Scientist: An exposed methionine, ringed by small alanines and a glycine, is what stands out on this face of the target, the hypoxanthine phosphoribosyltransferase of a Bacteroidota bacterium, an enzyme that salvages purines. The binder is a nanobody. Both chains are numbered sequentially, as shown here.

Target: MQPHRLRLLFSKDQIEAAVGMLADQLNQRFAEKDPLFLVVMNGAYMFATDLLKQFIHPCTLAFIDVKSYSGTTRFVLDADSSRIPDLTNRHVVILEDIVDSGTTMAWLKKETAGCGAASVTSAALLNKLVPHEADADLYGLDVEDLFVVGYGLDLDGRYRNLPQIFELLQD

Starting nanobody: QVQLAESGGGLVQPGGSLRLSCSASGGISNFFQMGWYRQAPGKQRELVASIISYRRPVTNYADSVKGRFTISRDNVEKRVYLEMNNLKPEDTAVYYCNAGDIAKSYWGQGTQVTVSS

Folding the sequences together gives this model.
């Protein structure tokens, strides 16, 4: 048995500041656009909740369950695309917890644009400082190439409910 | 393009103090996120202290430096500081300034801090 040790990376107050800043940007950009927020589950659930409580304009929400395999990207996304609402002429805002490789972000940008969206904007709480296949348009916090858990981010479903973001230490 | 420059590193005795300073060149004066990281030989770079500026500054510190180090930001001078007190041999590392705007992240070249008798 190996107990996990956690090192704090972002406190609750720092996360709150980052989410608030992102909400201000989105309120400013989408005041009269009636955006559709597309939340990438499960990892983004806390981020999206805290952010959208601060979005003050009319909007709609949709949730997409995204599963990808390392580098292969199969039609798990296609199976889940049947849950995507009609995006025709919508201003789509993708919400993701972290951009790591950028593979999920790349696919989502392409899929939503291919569905006739009027615009596609993306926001991620965390920017992992590694090369990305695709970037979000907005980032809350930069993080080193570490295994992170908390605030929706998990290891095998664990730690997702923690109110802060930690590095998972594997000694 | 934005460039970050660290200064204030050097050799100091255990128990001593240093003040690191980081300046930014270019036109961006409103960094949301700034911080200090350090890397000792053979180790991964680790967060030392960070400051996030949204309405009020919110700081965070590594456990190993709490109570000894203080991060601060001067928006007029466009500098971030790390006041390091009661320095220990384990604080020996290259210290890097980091700054981020909403779209990009920037790193300095690093300054050596050596704590040795």
């Amino acid at each position: 048995m190996q107990p996990h040790r956690l090192r704090l990376l972002f406190s609750k107050d720092q996360i709150e500041a980052a989410v608030g800043m992102l909400a201000d940007q989105l309120n400013q950009r989408f005041a009269e656009k009636d955006p559709l927020f597309l939340v990438v589950m499960n990892g983004a659930y806390m981020f999206a909740t805290d952010l959208l409580k601060q979005f003050i304009h009319p909007c709609t929400l949709a949730f997409i369950d995204v599963k990808s395999y390392s580098g292969t990207t199969r039609f798990v996304l296609d199976a889940d695309s049947s849950r995507i609402p009609d995006l025709t002429n919508r201003h789509v805002v993708i919400l993701e917890d972290i951009v790591d490789s950028g593979t999920t972000m790349a696919w989502l940008k392409k899929e939503t644009a291919g569905c006739g969206a009027a615009s596609v904007t993306s926001a991620a709480l965390l920017n992992k400082l590694v090369p990305h296949e695709a970037d979000a348009d907005l980032y809350g916090l930069d993080v080193e190439d570490l295994f992170v858990v908390g605030y929706g981010l998990d290891l095998d479903g664990r730690y997702r409910n923690l109110p802060q973001i930690f590095e998972l230490l594997q000694d | 393009q934005v460039q970050l420059a660290e200064s204030g590193g050097g050799l100091v005795q255990p128990g001593g103090s240093l003040r690191l300073s980081c300046s930014a060149s270019g036109g961006i004066s409103n960094f949301f996120q700034m911080g200090w990281y350090r890397q000792a030989p053979g180790k991964q770079r680790e967060l030392v202290a960070s400051i996030i500026s949204y309405r009020r500054p919110v700081t965070n510190y590594a456990d190993s430096v709490k109570g000894r180090f203080t991060i601060s930001r001067d928006n007029v001078e466009k500098r971030v500081y790390l006041e390091m007190n009661n320095l220990k041999p384990e604080d020996t590392a290259v210290y890097y300034c980091n700054a981020g705007d909403i779209a990009k992240s920037y790193w300095g070249q690093g300054t050596q801090v050596t704590v040795s008798s």

Scientist: Where does that methionine sit, and how far can we trust what we say about it?

Colleague: It is Met21 of the target, on a helix with Ala17, Ala18 and Gly20. Acidic residues lie around it: Asp13 and Asp24 on helices, Asp142 on a strand and Glu144 in a loop. The loop from Ala136 to Gly140 completes the site. As for trust, every structure and every effect here is computed: the effects are interface scores from a structure prediction model, and no experiment has confirmed them.

Scientist: Take the starting nanobody as the template, then. What's the likely effect of Q33P?

Colleague: Likely a large loss in predicted binding, so the template stays as it is. Gln33, in CDR1, packs against the target's Leu141 and its side chain hydrogen-bonds to the backbone of Asp142. With Pro33 the model no longer settles on a binding pose. Proline's side chain cannot form that hydrogen bond, which may be part of the reason.

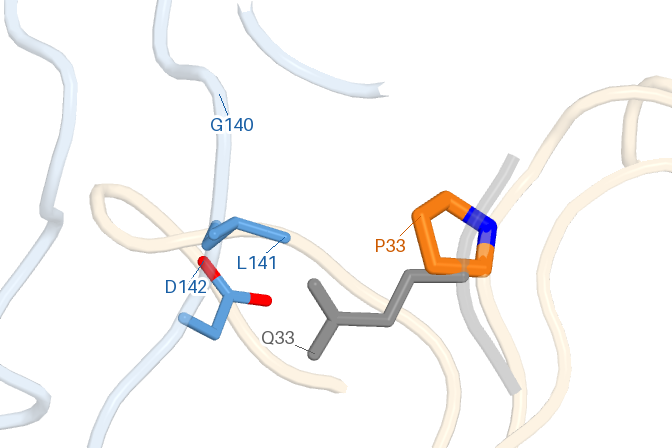
Close-up of Q33P laid onto the earlier design's pose, with the old side chain in gray, the new one in orange and the target's Gly140, Leu141 and Asp142 in blue. Dashes in these pictures mark polar contacts in a single prediction; some don't hold up in repeat predictions, and the text doesn't count them.

Scientist: Is the R56K/A103R variant worse at binding the target than the template?

Colleague: Yes, it is predicted to be worse, and neither change is kept. In CDR2, residue 56 has no lasting contact with the target as either arginine or lysine. In CDR3, Ala103 only grazes Tyr139, and Arg103 grazes Asp137 as well. An arginine near an aspartate sounds favorable, but no salt bridge is modelled. The contacts don't explain the loss, and the pair doesn't show which change is responsible.

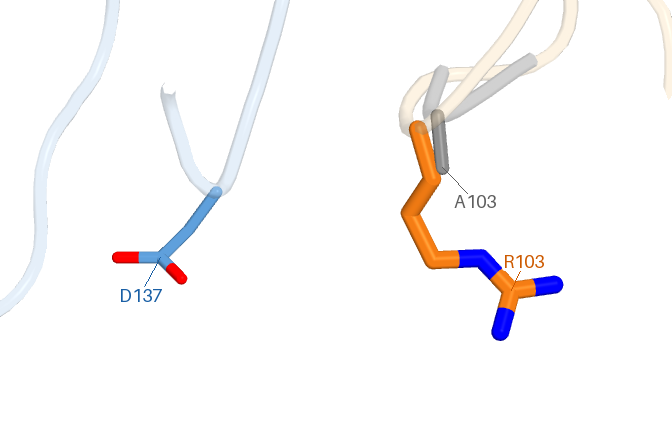
Close-up of A103R, with the target's Asp137.

Scientist: With R56K/P57V, is binding to the target tightened or loosened?

Colleague: Tightened, according to the prediction, so Lys56 and Val57 both enter the template. Lys56 now packs on the target's Asp13 and forms a salt bridge with it, a natural match of opposite charges. Val57, like Pro57 before it, has no steady contact. Nearby, Arg55 gains packing on Gly20 and a hydrogen bond to Gln54, while Ile52 loses Leu141 and Tyr54 loses Ala17 and a hydrogen bond to the backbone of Gly20. The salt bridge probably helps, but the two changes came together and share the credit.

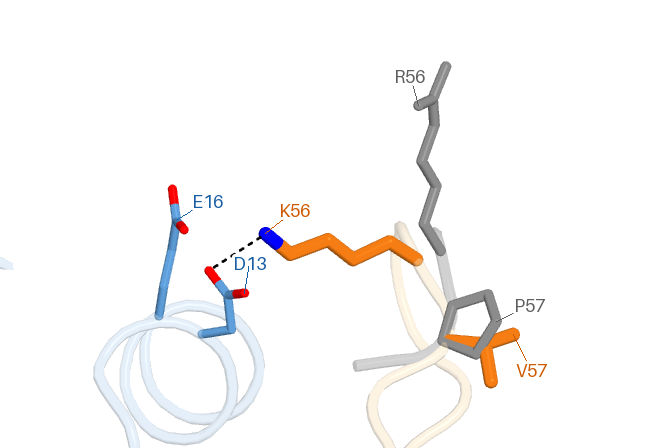
Close-up of R56K/P57V, with the target's Asp13 and Glu16.

Scientist: Should A103G/S105H be considered a gain-of-binding variant?

Colleague: No, it is predicted to lose binding, and the template is unchanged. Both positions are in CDR3. Ser105 hydrogen-bonds to Asp142 of the target, whereas His105 packs on Leu129 instead. Gly103 still grazes Asp137 and Tyr139, as Ala103 does, but no longer Ala136. Ile102 also loses its packing on Leu22 and its backbone-to-backbone hydrogen bond with Tyr139, though Asn60 gains a hydrogen bond to Gln14. Losing the polar link to Asp142 may contribute, but the pair can't be separated here.

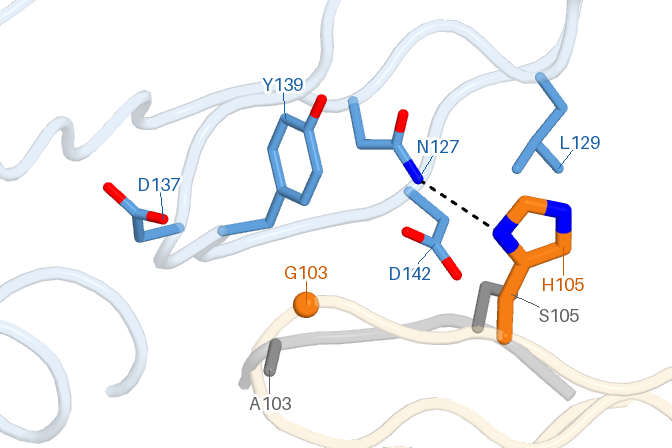
Close-up of A103G/S105H, with the target's Asn127, Leu129, Asp137, Tyr139 and Asp142.

Scientist: I wonder if you could help me understand the effect of Y54N/I102V on how well the binder recognises the target.

Colleague: Recognition is predicted to suffer, and neither change is carried forward. Tyr54, in CDR2, packs on Met21 and Asp24 and hydrogen-bonds to Asp24. Asn54 keeps only the packing on Met21. In CDR3, Val102 keeps most of what Ile102 does: packing on Met21, Gln25 and Leu138, and the backbone hydrogen bond with Tyr139. It loses only Leu22. Phe32 also loses Ala17 and Ala18. The smaller, non-aromatic Asn54 looks the likelier culprit, but this variant alone can't prove it.

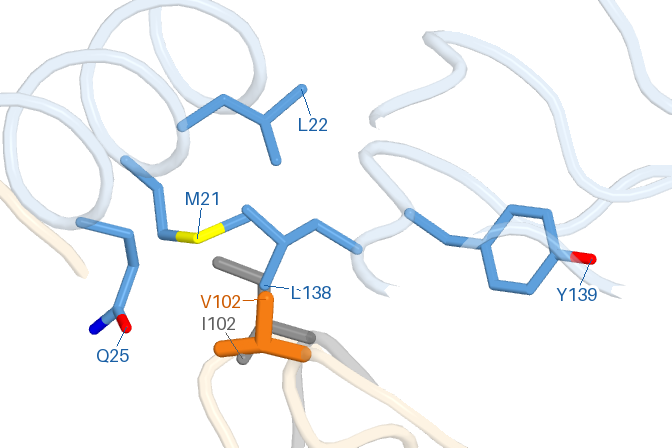
Close-up of I102V from this variant, with the target's Met21, Leu22, Gln25, Leu138 and Tyr139.

Scientist: What's the likely effect of S50V?

Colleague: Likely a loss in predicted binding, so Ser50 stays. This CDR2 residue has only a slight contact with the target's Gln14, and Val50 has the same. Elsewhere the model even adds contacts: Gln33 and Ile52 both pack on Leu141, and Asn60 hydrogen-bonds to Gln14. The contacts therefore don't account for the loss. One possibility is that a greasy side chain is a poor neighbor for the polar Gln14.

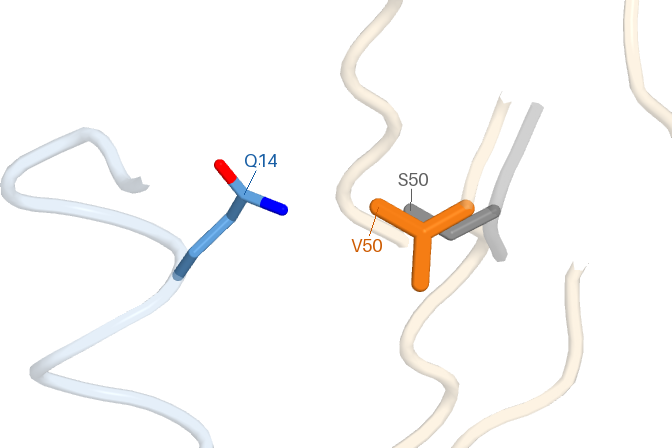
Close-up of S50V, with the target's Gln14.

Scientist: Is the F32V variant worse at binding the target than the template?

Colleague: Yes, it is predicted to be far worse, and Phe32 remains. From CDR1, that aromatic ring covers Ala17, Ala18 and Met21 of the target. With Val32 the model finds no dependable pose. Valine is hydrophobic too, but much smaller, so it probably can't cover the same patch.

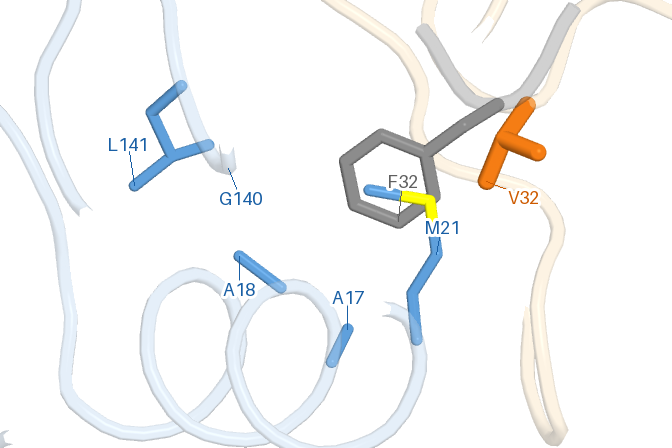
Close-up of F32V, with the target's Ala17, Ala18, Met21, Gly140 and Leu141.

Scientist: With A103L, is binding to the target tightened or loosened?

Colleague: Loosened, and by a large margin in the prediction, so Ala103 stays. It makes only light contact with Ala136, Asp137 and Tyr139 of the target. Leu103 leaves the model without a trustworthy pose. The added bulk may be hard to fit where alanine only skims the surface.

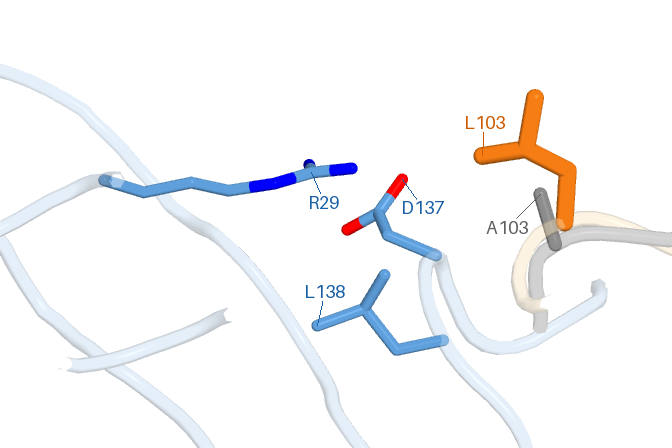
Close-up of A103L, with the target's Arg29, Asp137 and Leu138.

Scientist: Should Y54N, this time alone, be considered a gain-of-binding variant?

Colleague: No, it is predicted to lose a great deal of binding, and Tyr54 stays in the template. Tyr54 packs on Met21 and Asp24 and hydrogen-bonds to Asp24, but with Asn54 there is no reliable pose to read. Asparagine is polar but lacks the ring, which is probably what Met21 needs. This isolates the change, and supports blaming Asn54 for the loss seen when it came with I102V.

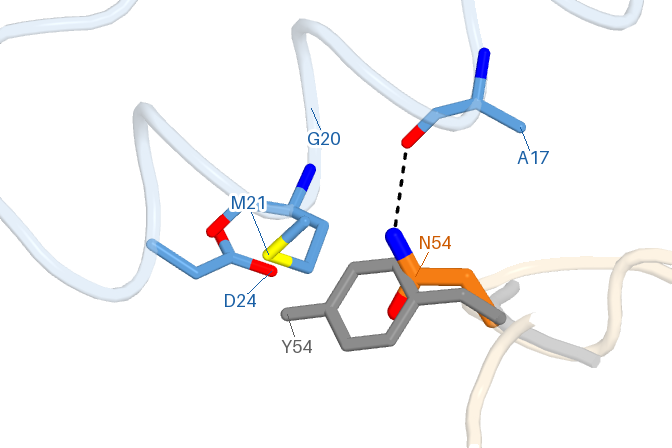
Close-up of Y54N, with the target's Ala17, Gly20, Met21 and Asp24.

Scientist: I wonder if you could help me understand the effect of S105G on how well the binder recognises the target.

Colleague: Recognition is predicted to suffer badly, so Ser105 is kept. Its hydrogen bond to the target's Asp142 is its one steady contact, and glycine has no side chain to replace it. The model gives no firm pose for Gly105. Losing that polar link is a reasonable explanation, though perhaps not a complete one.

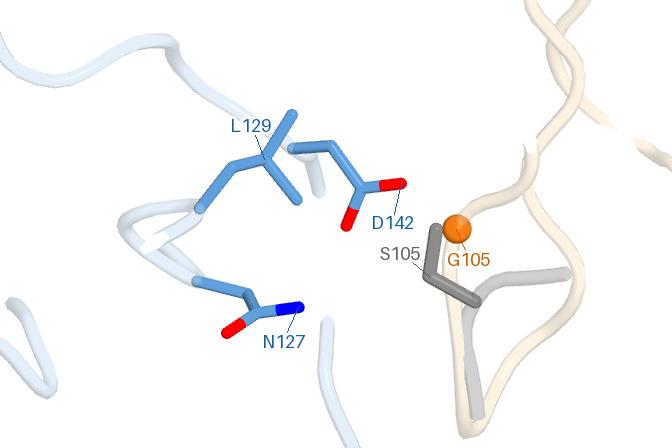
Close-up of S105G, with the target's Asn127, Leu129 and Asp142.

Scientist: What's the likely effect of I52S/I102R?

Colleague: Likely a large loss in predicted binding, and the template doesn't move. Ile52, in CDR2, packs on Gln14. Ile102 packs on Met21, Leu22, Gln25 and Leu138, and shares a backbone hydrogen bond with Tyr139. No convincing pose survives the double change. Swapping two hydrophobic side chains for a small polar one and a charged one probably costs packing, but the variant doesn't say which matters more.

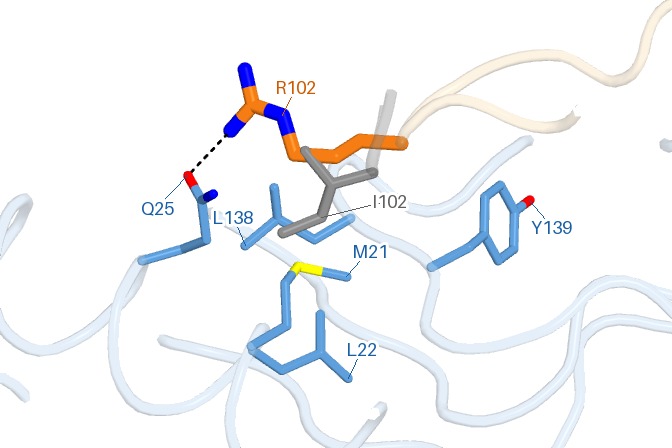
Close-up of I102R, with the target's Met21, Leu22, Gln25, Leu138 and Tyr139.

Scientist: Is the V58A variant worse at binding the target than the template?

Colleague: Yes, it is predicted to be worse, so Val58 stays. Both Val58 and Ala58 pack on Asp13 and Gln14 of the target, but alanine offers less surface to do it with, which may be the reason. The other shifts are mixed. Gln33 regains its hydrogen bond to the backbone of Asp142, Ile52 packs on Leu141 and Tyr54 on Gly20, while Phe32 loses Ala17.

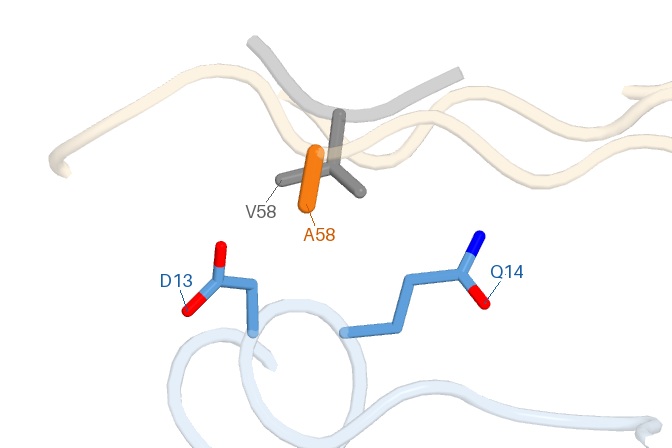
Close-up of V58A, with the target's Asp13 and Gln14.

Scientist: With I102V on its own, is binding to the target tightened or loosened?

Colleague: Tightened, the prediction says, and Val102 joins the template. It keeps the packing on Met21, Gln25 and Leu138 and the backbone hydrogen bond with Tyr139, losing only Leu22. The contact list doesn't explain a gain. Perhaps the slightly smaller side chain simply fits better.

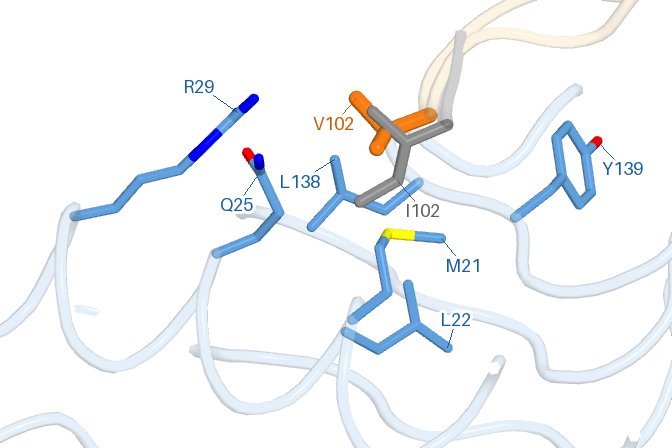
Close-up of I102V, with the target's Met21, Leu22, Gln25, Arg29, Leu138 and Tyr139.

Scientist: Should Y54A/V58N be considered a gain-of-binding variant?

Colleague: No, it is predicted to lose binding heavily, and both original residues stay. Tyr54 covers Met21 and Asp24 and hydrogen-bonds to Asp24, while Val58 packs on Asp13 and Gln14. The changed pair has no pose worth interpreting. Ala54 has neither the ring nor the hydroxyl, and that alone could be costly, but Asn58 may add to the damage.

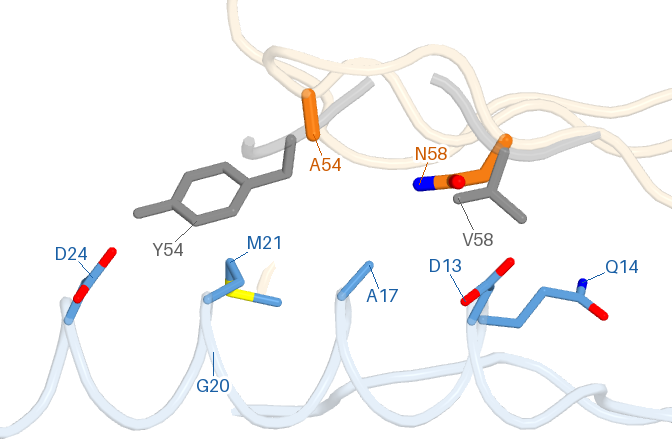
Close-up of Y54A/V58N laid onto the earlier design's pose, with the target's Asp13, Gln14, Ala17, Gly20, Met21 and Asp24.

Scientist: I wonder if you could help me understand the effect of S50D/V102I on how well the binder recognises the target.

Colleague: Recognition looks essentially the same in the prediction, so the template keeps Ser50 and Val102. Asp50 gains a hydrogen bond to the target's Gln14, but Asn60 loses one to the backbone of Leu9. Ile102 makes the same contacts as Val102. The gain and the loss may cancel out.

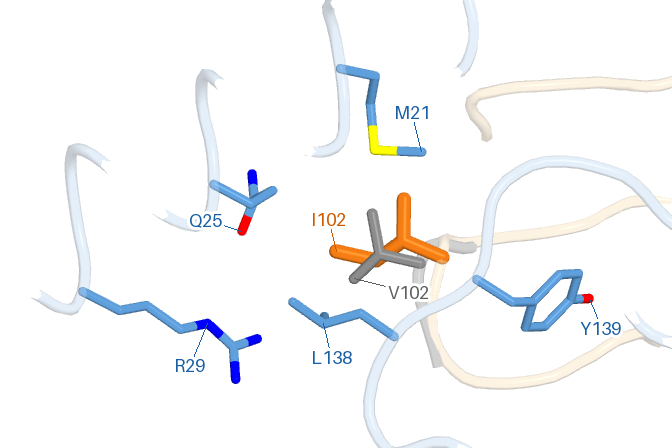
Close-up of V102I, with the target's Met21, Gln25, Arg29, Leu138 and Tyr139.

Scientist: What's the likely effect of G100N?

Colleague: Likely a gain in predicted binding, so Asn100 enters the template. Gly100, in CDR3, has no steady contact with the target. Asn100 packs on Tyr139 and hydrogen-bonds to the backbone of Gly140 and to Asp142. Ser105 also gains a backbone hydrogen bond to Tyr139. Val102 moves onto Tyr139, giving up Met21 and Leu138. A polar side chain where there was none probably explains much of the gain.

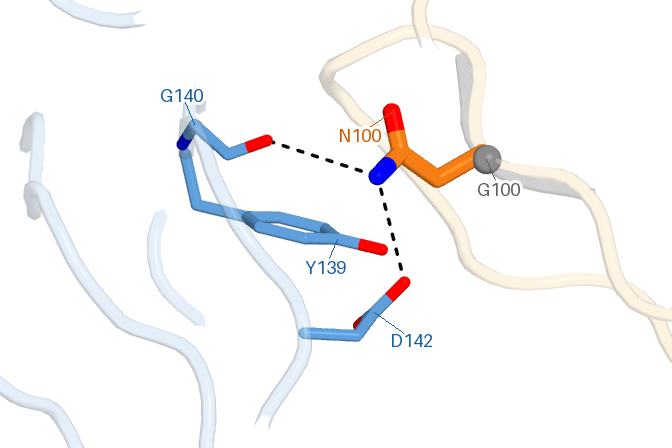
Close-up of G100N, with the target's Tyr139, Gly140 and Asp142.

Scientist: Is the I52T variant worse at binding the target than the template?

Colleague: Yes, it is predicted to be far worse, and Ile52 stays. Ile52 packs on Gln14 and Ala17 of the target, but Thr52 holds no steady contact, and Val102 loses Gln25. Threonine is smaller and more polar, so it probably packs less well here.

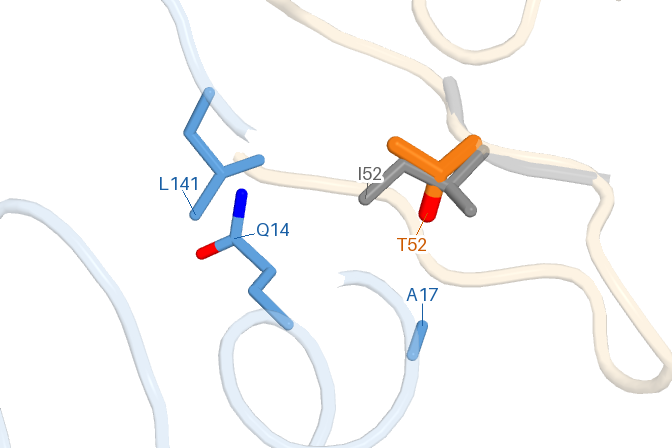
Close-up of I52T, with the target's Gln14, Ala17 and Leu141.

Scientist: So which design comes out best overall?

Colleague: The template as it now stands: the starting nanobody with R56K, P57V, I102V and G100N. It is predicted to bind far better than the start, with a confidently modelled interface.

Final nanobody: QVQLAESGGGLVQPGGSLRLSCSASGGISNFFQMGWYRQAPGKQRELVASIISYRKVVTNYADSVKGRFTISRDNVEKRVYLEMNNLKPEDTAVYYCNANDVAKSYWGQGTQVTVSS

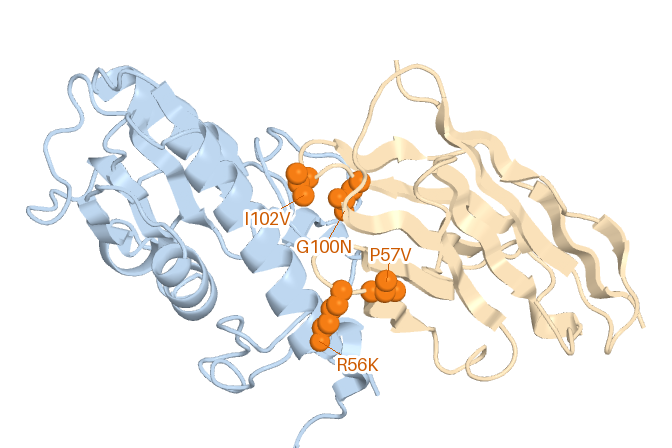
The whole final complex, with the target in pale blue, the binder in pale orange and the side chains that differ from the start as orange spheres.

Scientist: What does this target want from a binder, then?

Colleague: The predictions favor an aromatic, hydrophobic center. Phe32 and Tyr54 cover the helix around Met21, and Tyr54 also hydrogen-bonds to Asp24. Valine at 32 and asparagine at 54 are each predicted to be very costly. Beside them, position 52 calls for a hydrophobic side chain such as isoleucine, and 58 favors valine over the smaller alanine.

Scientist: And around that center?

Colleague: Charge and polarity matched to the target's acids. Lys56 pairs with Asp13, though its benefit was only seen together with Val57. Arg55 and Arg45 form modelled salt bridges with Asp24 and Glu144, but neither was varied. In CDR3, Asn100 and Ser105 both hydrogen-bond to Asp142, and glycine at 105 is predicted to be very costly. Position 102 favors a modest hydrophobic residue, with valine ahead of isoleucine when changed alone.

Scientist: What should be avoided?

Colleague: Proline at 33, leucine at 103 and valine at 50. Arginine at 103 also looks unpromising, though it was only seen alongside another change. The contacts leave some of these effects unexplained, so they are better treated as warnings than as rules.